Recognition of a Halobacteriales transcriptional regulator by a helical minibinder

A protein surface rich in charged and polar groups is a difficult one to bind, because water already solvates those groups and a partner must compensate for the water it displaces. The site considered here, on a transcriptional regulator from Halobacteriales, mixes arginines, glutamates and histidines with loop backbone and a few nonpolar side chains.

The target sequence, possibly one domain of the protein: MIDGVEEEVDMLDRHLEVLQMVVNNEPIGIVKMSNELGYDHHEIRYSLRILEEENLIEPTQQGAITTDETEAFIENWDEQIDDVRTRLTAMKIGE

The starting minibinder, of 86 residues: SNDNEEIEAYIKLLEELLKALEEVEKKDPNDHEEIYKLDFAIIKAIEAIFERKPTREQYERMLRIAEENGALRAVAMLRELEDKVQ

This is the structural model for those sequences.
Amino acid sequence: MIDGVEEEVDMLDRHLEVLQMVVNNEPIGIVKMSNELGYDHHEIRYSLRILEEENLIEPTQQGAITTDETEAFIENWDEQIDDVRTRLTAMKIGE
Amino acid sequence: SNDNEEIEAYIKLLEELLKALEEVEKKDPNDHEEIYKLDFAIIKAIEAIFERKPTREQYERMLRIAEENGALRAVAMLRELEDKVQ
């Protein structure tokens, strides 16, 4: 049960690491992202596909770039993660 | 050497995979399992080629194949690997 949640959190963390790399270095390709982050090429490729489906990045011949939706996503992300953190904290049963 | 023959085989496979991905995306862009399998195979084919150090001609041919198939992601990766060409 908890291990499955941890795996989803790890995957989300990778997607966010990849998004941040694109924000900070666009246009950027999978070889450079793989070298900087330590994930395999196919792991980076998968994260980029997920981010593309969410319209947070798009491919170019020079690498991945952000879209006009990316800034709004980032501005709202801290609030969304704070809500989740509060909910998870309330689930503690052995304090 | 055997590397050249293997590179040629992988380039042919890469072309087939890029065409297959384009067809899948056109017919059903939500077939995520099939798209993921093709993306994985494409990445592995490119890795196999560059482990063997392709010639400039082989590199330029791969680039043209990717461009002709509209494979922007493959073009970007190939451009990043140019320093691994003979």

All structures and binding changes are computed, not measured, and reflect how a predictive model judges each variant's interface. Every mutation is made in the binder, on the best design so far, called the template.

1. For the M77L variant, the predicted binding affinity declines sharply. M77, on binder helix 4, rests against target H41, whereas leucine loses that contact and only grazes target V31. Both side chains are nonpolar, so the longer, unbranched shape of methionine probably matters.

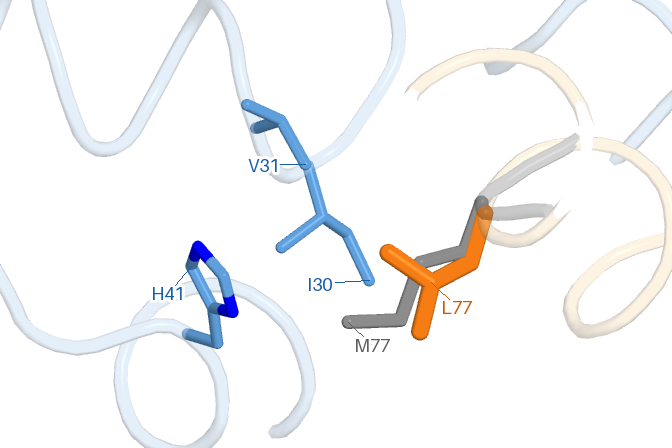
M77L beside target I30, V31 and H41, with the old side chain gray, the new one orange and the target residues blue. Throughout, dashed lines are the polar contacts of just the one model drawn; the discussion ignores those that don't recur across predictions.

2. Assuming the binder acquires E80L, the complex is expected to be far less stable. E80, on helix 4, lies against target G29 and V31 and hydrogen bonds to the backbone of target I30, V31 and K32. These three residues begin a helix, where free amide NH groups typically welcome a carboxylate. Leucine cannot accept hydrogen bonds, and the variant has no reliably modelled binding mode.

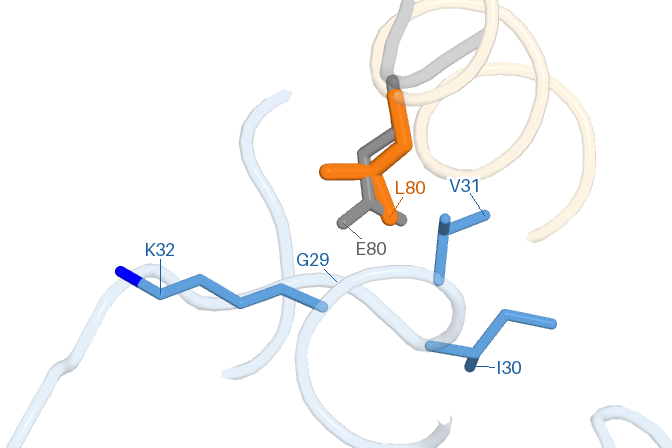
E80L overlaid on the template's pose, with target G29, I30, V31 and K32.

3. Should H32E be adopted, the target is predicted to be held much more weakly. H32, on binder helix 2, hydrogen bonds to target E53. The variant cannot be placed with confidence, plausibly because glutamate would set one negative charge against another.

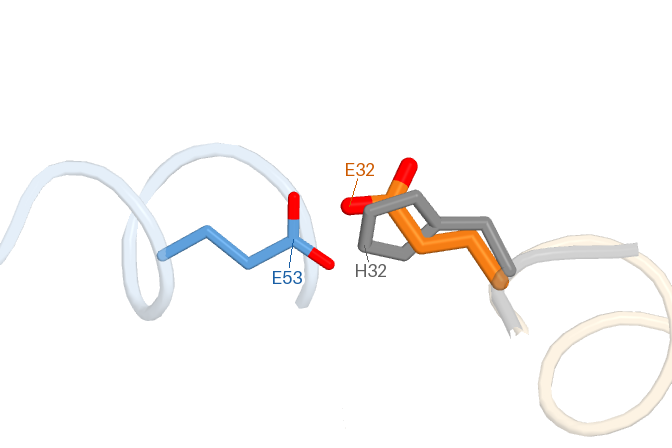
H32E overlaid on the template's pose, with target E53.

4. For the E34K variant, the computed affinity improves, and this design becomes the template. Neither side chain at this helix 2 position keeps a lasting contact with the target, but nearby binder Y36 gains packing against target R49 and a hydrogen bond to target E53. The benefit appears indirect, perhaps through relief of repulsion within an acidic stretch of the binder.

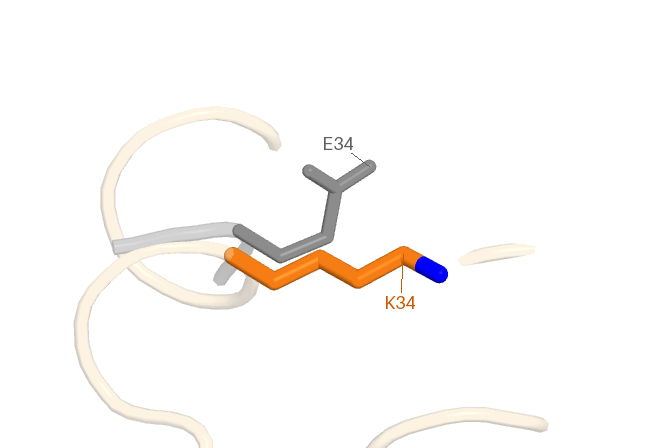
E34K, with no target residue near enough to be drawn.

5. If the binder acquires L21K, the modelled complex is far less stable. L21, on helix 1, only brushes target R49, yet with lysine no dependable pose emerges. So slight a contact explains little, although leucine may support the binder's own fold, and lysine would bring positive charge toward the arginine.

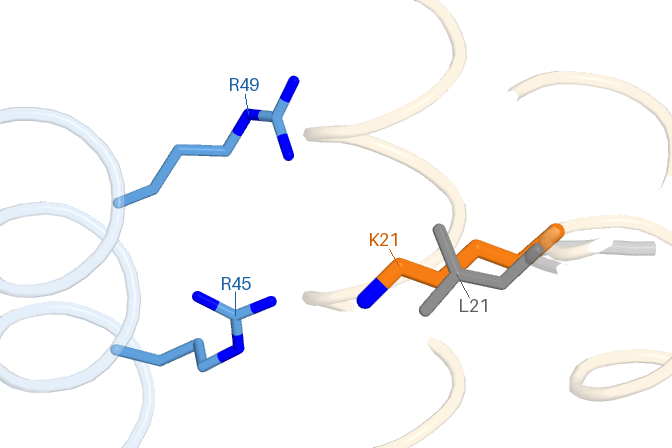
L21K near target R45 and R49.

6. Should L72T be adopted, the predicted hold on the target is much weaker. L72, on helix 4, lies along target P59, T60 and Q61, and the smaller, more polar threonine still touches all three. Despite some new packing elsewhere, binder E25 and D39 lose their salt bridges to target R49, and binder Y36 loses its hydrogen bond to target E53. Leucine may therefore help to seat the whole binder.

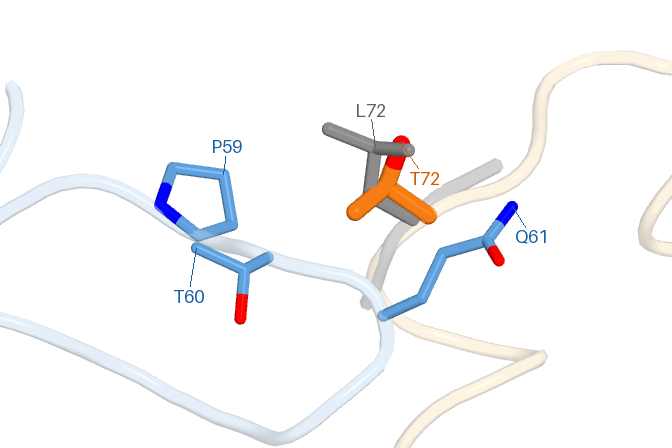
L72T with target P59, T60 and Q61.

7. For the L72M variant, the predicted affinity declines. Methionine keeps contact with target T60 and Q61 but leaves P59, and the hydrogen bonds from binder Y36 to target E53 and from binder R79 to target Q61 disappear. Taken with the threonine result, this suggests that the position needs the shape of leucine as well as its nonpolar character.

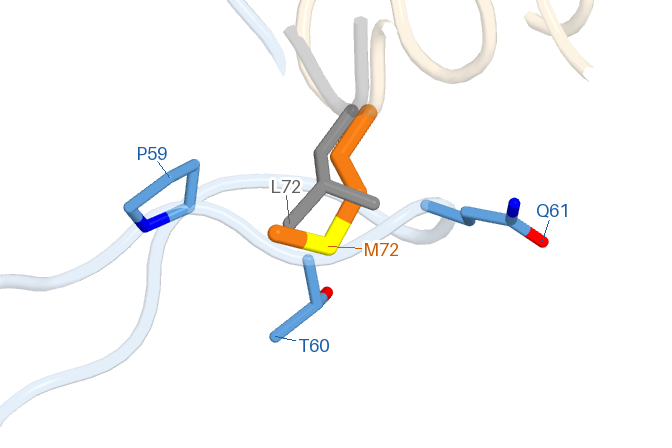
L72M with target P59, T60 and Q61.

8. Assuming the binder acquires A76Y, the complex is expected to be much less stable. A76, on helix 4, lightly touches the target loop from T60 to G63. The tyrosine variant finds no convincing fit, most likely because an aromatic ring needs more room than the methyl group it replaces.

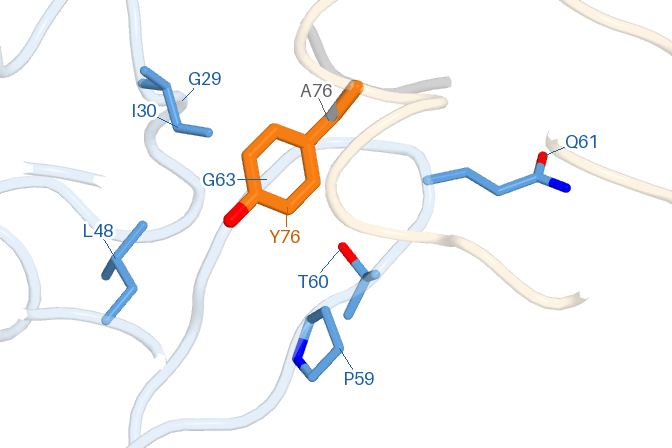
A76Y among target G29, I30, L48, P59, T60, Q61 and G63.

9. Should H32K be adopted, the target is predicted to be held more tightly, and the mutation joins E34K in the template. Histidine touches target E53 and hydrogen bonds to it; lysine keeps the packing and forms a salt bridge. Binder A76 also settles against target Q61, while binder R79 loses its hydrogen bond to that residue. The opposite effects of lysine and glutamate point to charge complementarity at binder position 32.

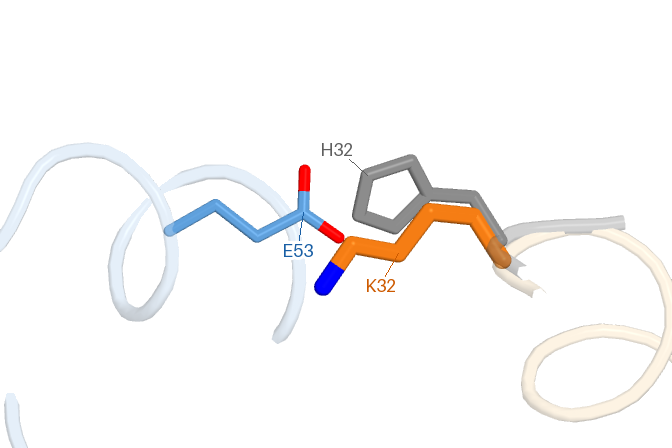
H32K with target E53.

10. For the E47M variant, the computed affinity falls steeply. E47, on helix 2, hydrogen bonds to target H41, and with methionine the binder's placement becomes uncertain. A thioether is a much poorer hydrogen bond acceptor than a carboxylate, which may account for the loss.

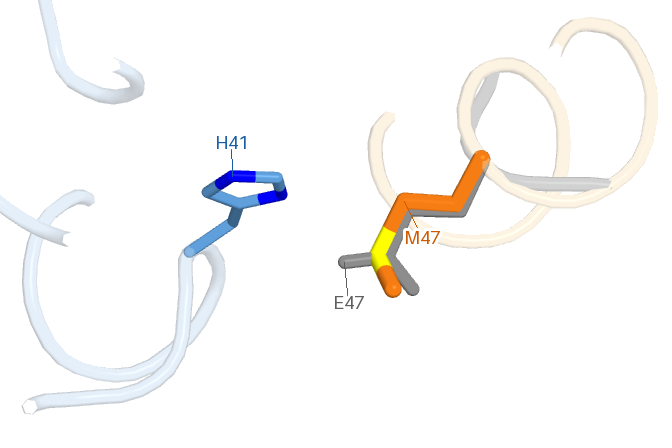
E47M overlaid on the template's pose, with target H41.

11. If the binder acquires E80Q, the modelled complex is far less stable. Glutamine is close to glutamate in size and could in principle accept hydrogen bonds from the backbone of target I30, V31 and K32, yet no trustworthy pose results. The negative charge itself therefore seems important at the start of this target helix.

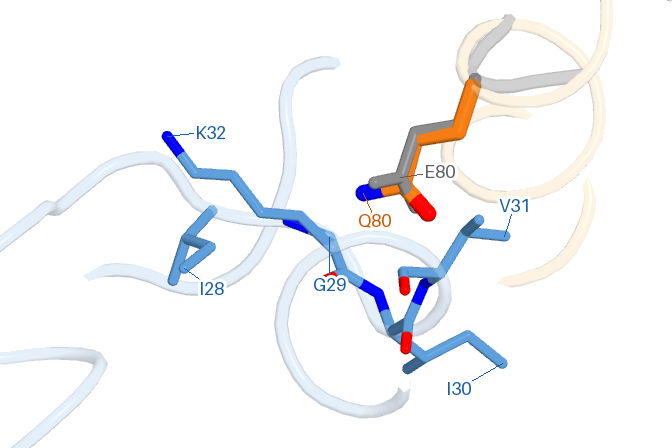
E80Q overlaid on the template's pose, with target I28 through K32.

12. Should D39P be adopted, the target is expected to be held far more weakly. D39, within helix 2, lies against target R45 and R49 and forms a salt bridge with the latter. The variant has no well-defined binding mode. Proline removes the charge and tends to disrupt helices, and either effect could be responsible.

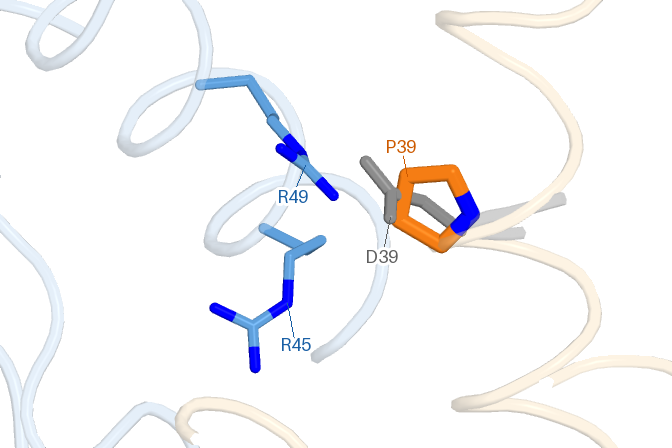
D39P overlaid on the template's pose, with target R45 and R49.

13. For the I43A variant, the predicted affinity declines. I43, on helix 2, fits against target H41, H42 and R45, whereas alanine reaches only H42. Neighboring contacts rearrange, with binder D39 gaining a salt bridge to target R45, but this apparently does not make up for the missing nonpolar bulk.

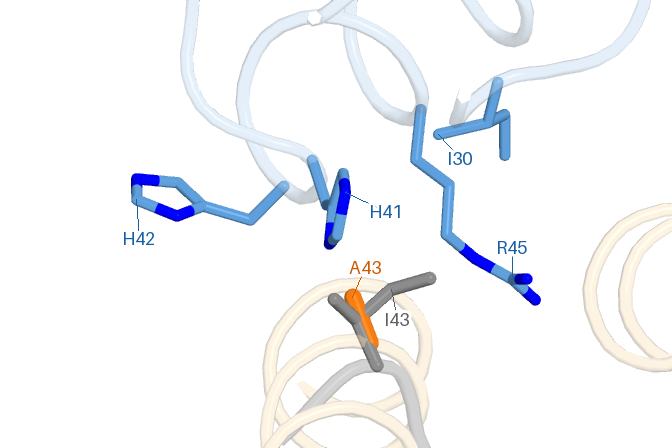
I43A with target I30, H41, H42 and R45.

14. Assuming the binder acquires R73K, the complex is predicted to be less stable. R73, on helix 4, pairs with target E52 and touches target R45, R49 and P59, despite the like charge of the two arginines. Lysine keeps the salt bridge but loses the packing against target R49 and a backbone hydrogen bond with target R45. It may thus retain a cost of positive charge with fewer compensating contacts.

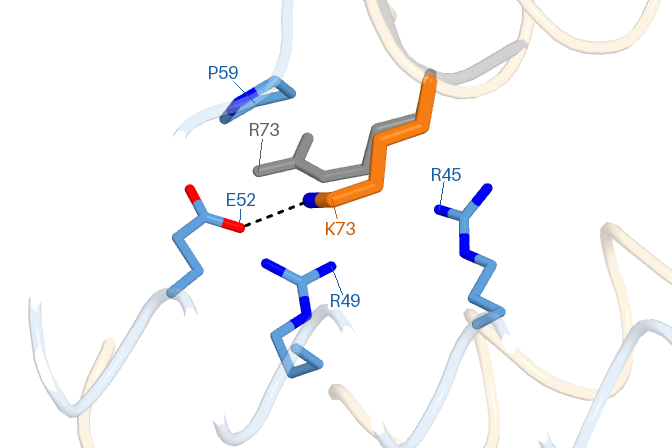
R73K with target R45, R49, E52 and P59.

15. Should E80D be adopted, the computed hold on the target is much weaker. Aspartate still touches target V31 but makes none of glutamate's hydrogen bonds to the target backbone. Salt bridges shift elsewhere, and those from binder E25 to target R49 and from binder K32 to target E53 are lost. The charge is unchanged, so a side chain shorter by one methylene probably lacks the necessary reach.

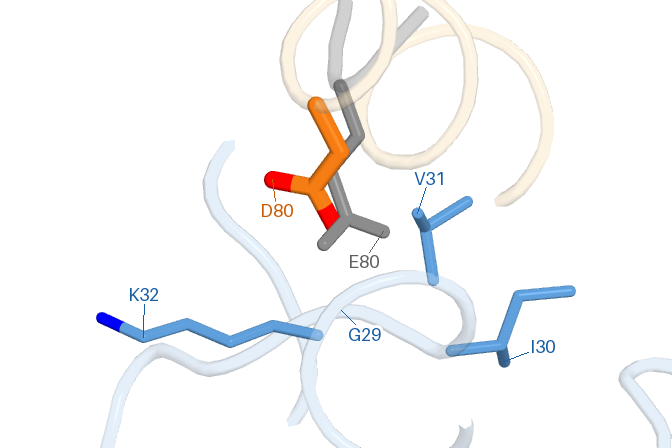
E80D with target G29, I30, V31 and K32.

16. For the E25F variant, the predicted affinity drops greatly. E25, on helix 1, forms a salt bridge with target R49, and the phenylalanine variant cannot be positioned reliably. An aromatic ring can stack on arginine, but here it seems a poor substitute for the ion pair.

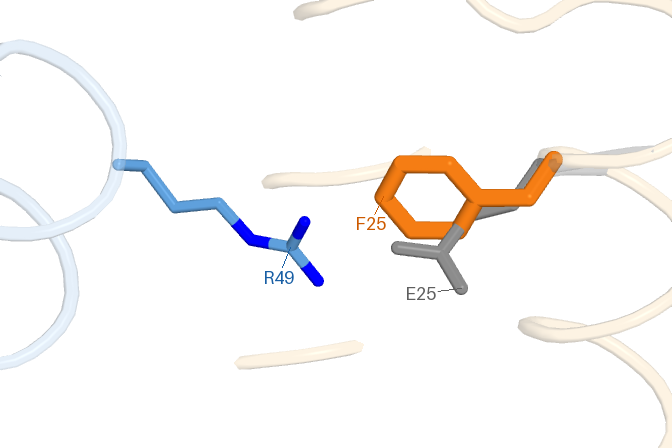
E25F overlaid on the template's pose, with target R49.

17. If the binder acquires R73D, the modelled complex is about as stable as before, and the template keeps arginine. Aspartate gives up the packing and the salt bridge with target E52, and pairs instead with target R45. Because the target presents both charges here, a new attraction and the relief of repulsion plausibly offset the lost contacts.

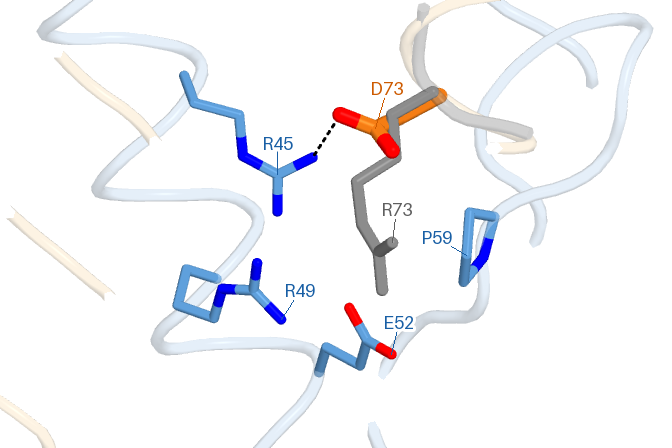
R73D with target R45, R49, E52 and P59.

18. Should F40T be adopted, the target is predicted to be held far more weakly. F40, on helix 2, rests against target H42, which threonine scarcely reaches. Binder D39 also parts from target R49, and binder Y36 loses its hydrogen bond to target E53. The broad ring probably both covers the histidine and steadies this helix on the target.

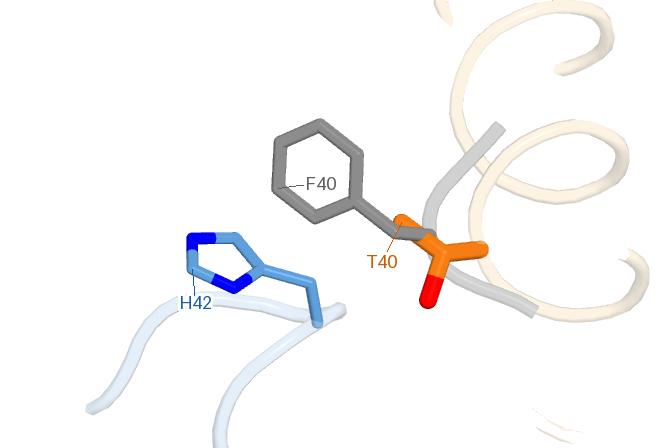
F40T with target H42.

The best design carries E34K and H32K. Its interface is modelled with confidence, and its predicted binding is far better than that of the starting design.

Its sequence: SNDNEEIEAYIKLLEELLKALEEVEKKDPNDKEKIYKLDFAIIKAIEAIFERKPTREQYERMLRIAEENGALRAVAMLRELEDKVQ

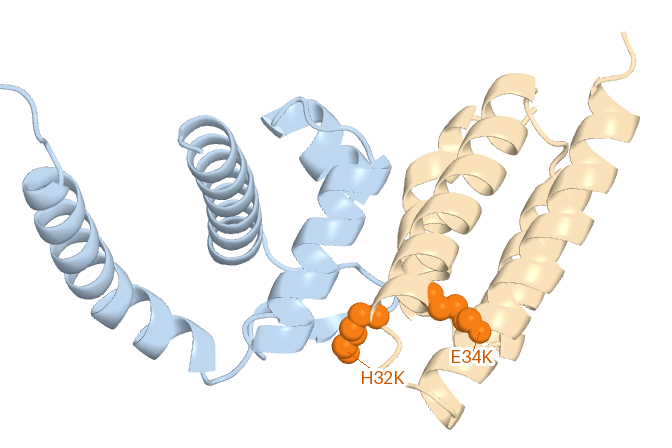
The whole final complex, with the target pale blue, the binder pale orange and the side chains introduced by H32K and E34K as orange spheres.

The predictions favor a binder that matches the target's polar groups closely. Binder E80 meets the backbone of target I30, V31 and K32, and appears to need both the charge and the length of glutamate. Acidic residues at binder positions 25 and 39 pair with target R49, binder E47 hydrogen bonds to target H41, and lysine at binder position 32 complements target E53. Lysine is also favored at binder position 34, without direct contact. Binder position 73 faces mixed charges and accepts arginine or aspartate better than lysine.

Between these polar contacts, the predictions favor nonpolar side chains of particular shapes: binder F40 against target H42, binder I43 against target H41, H42 and R45, binder L72 along target P59 to Q61, and binder M77 against target I30 and H41. They disfavor shrinking or reshaping these residues, adding a large ring at binder position 76, placing lysine at 21 or proline at 39, and presenting an acid to target E53.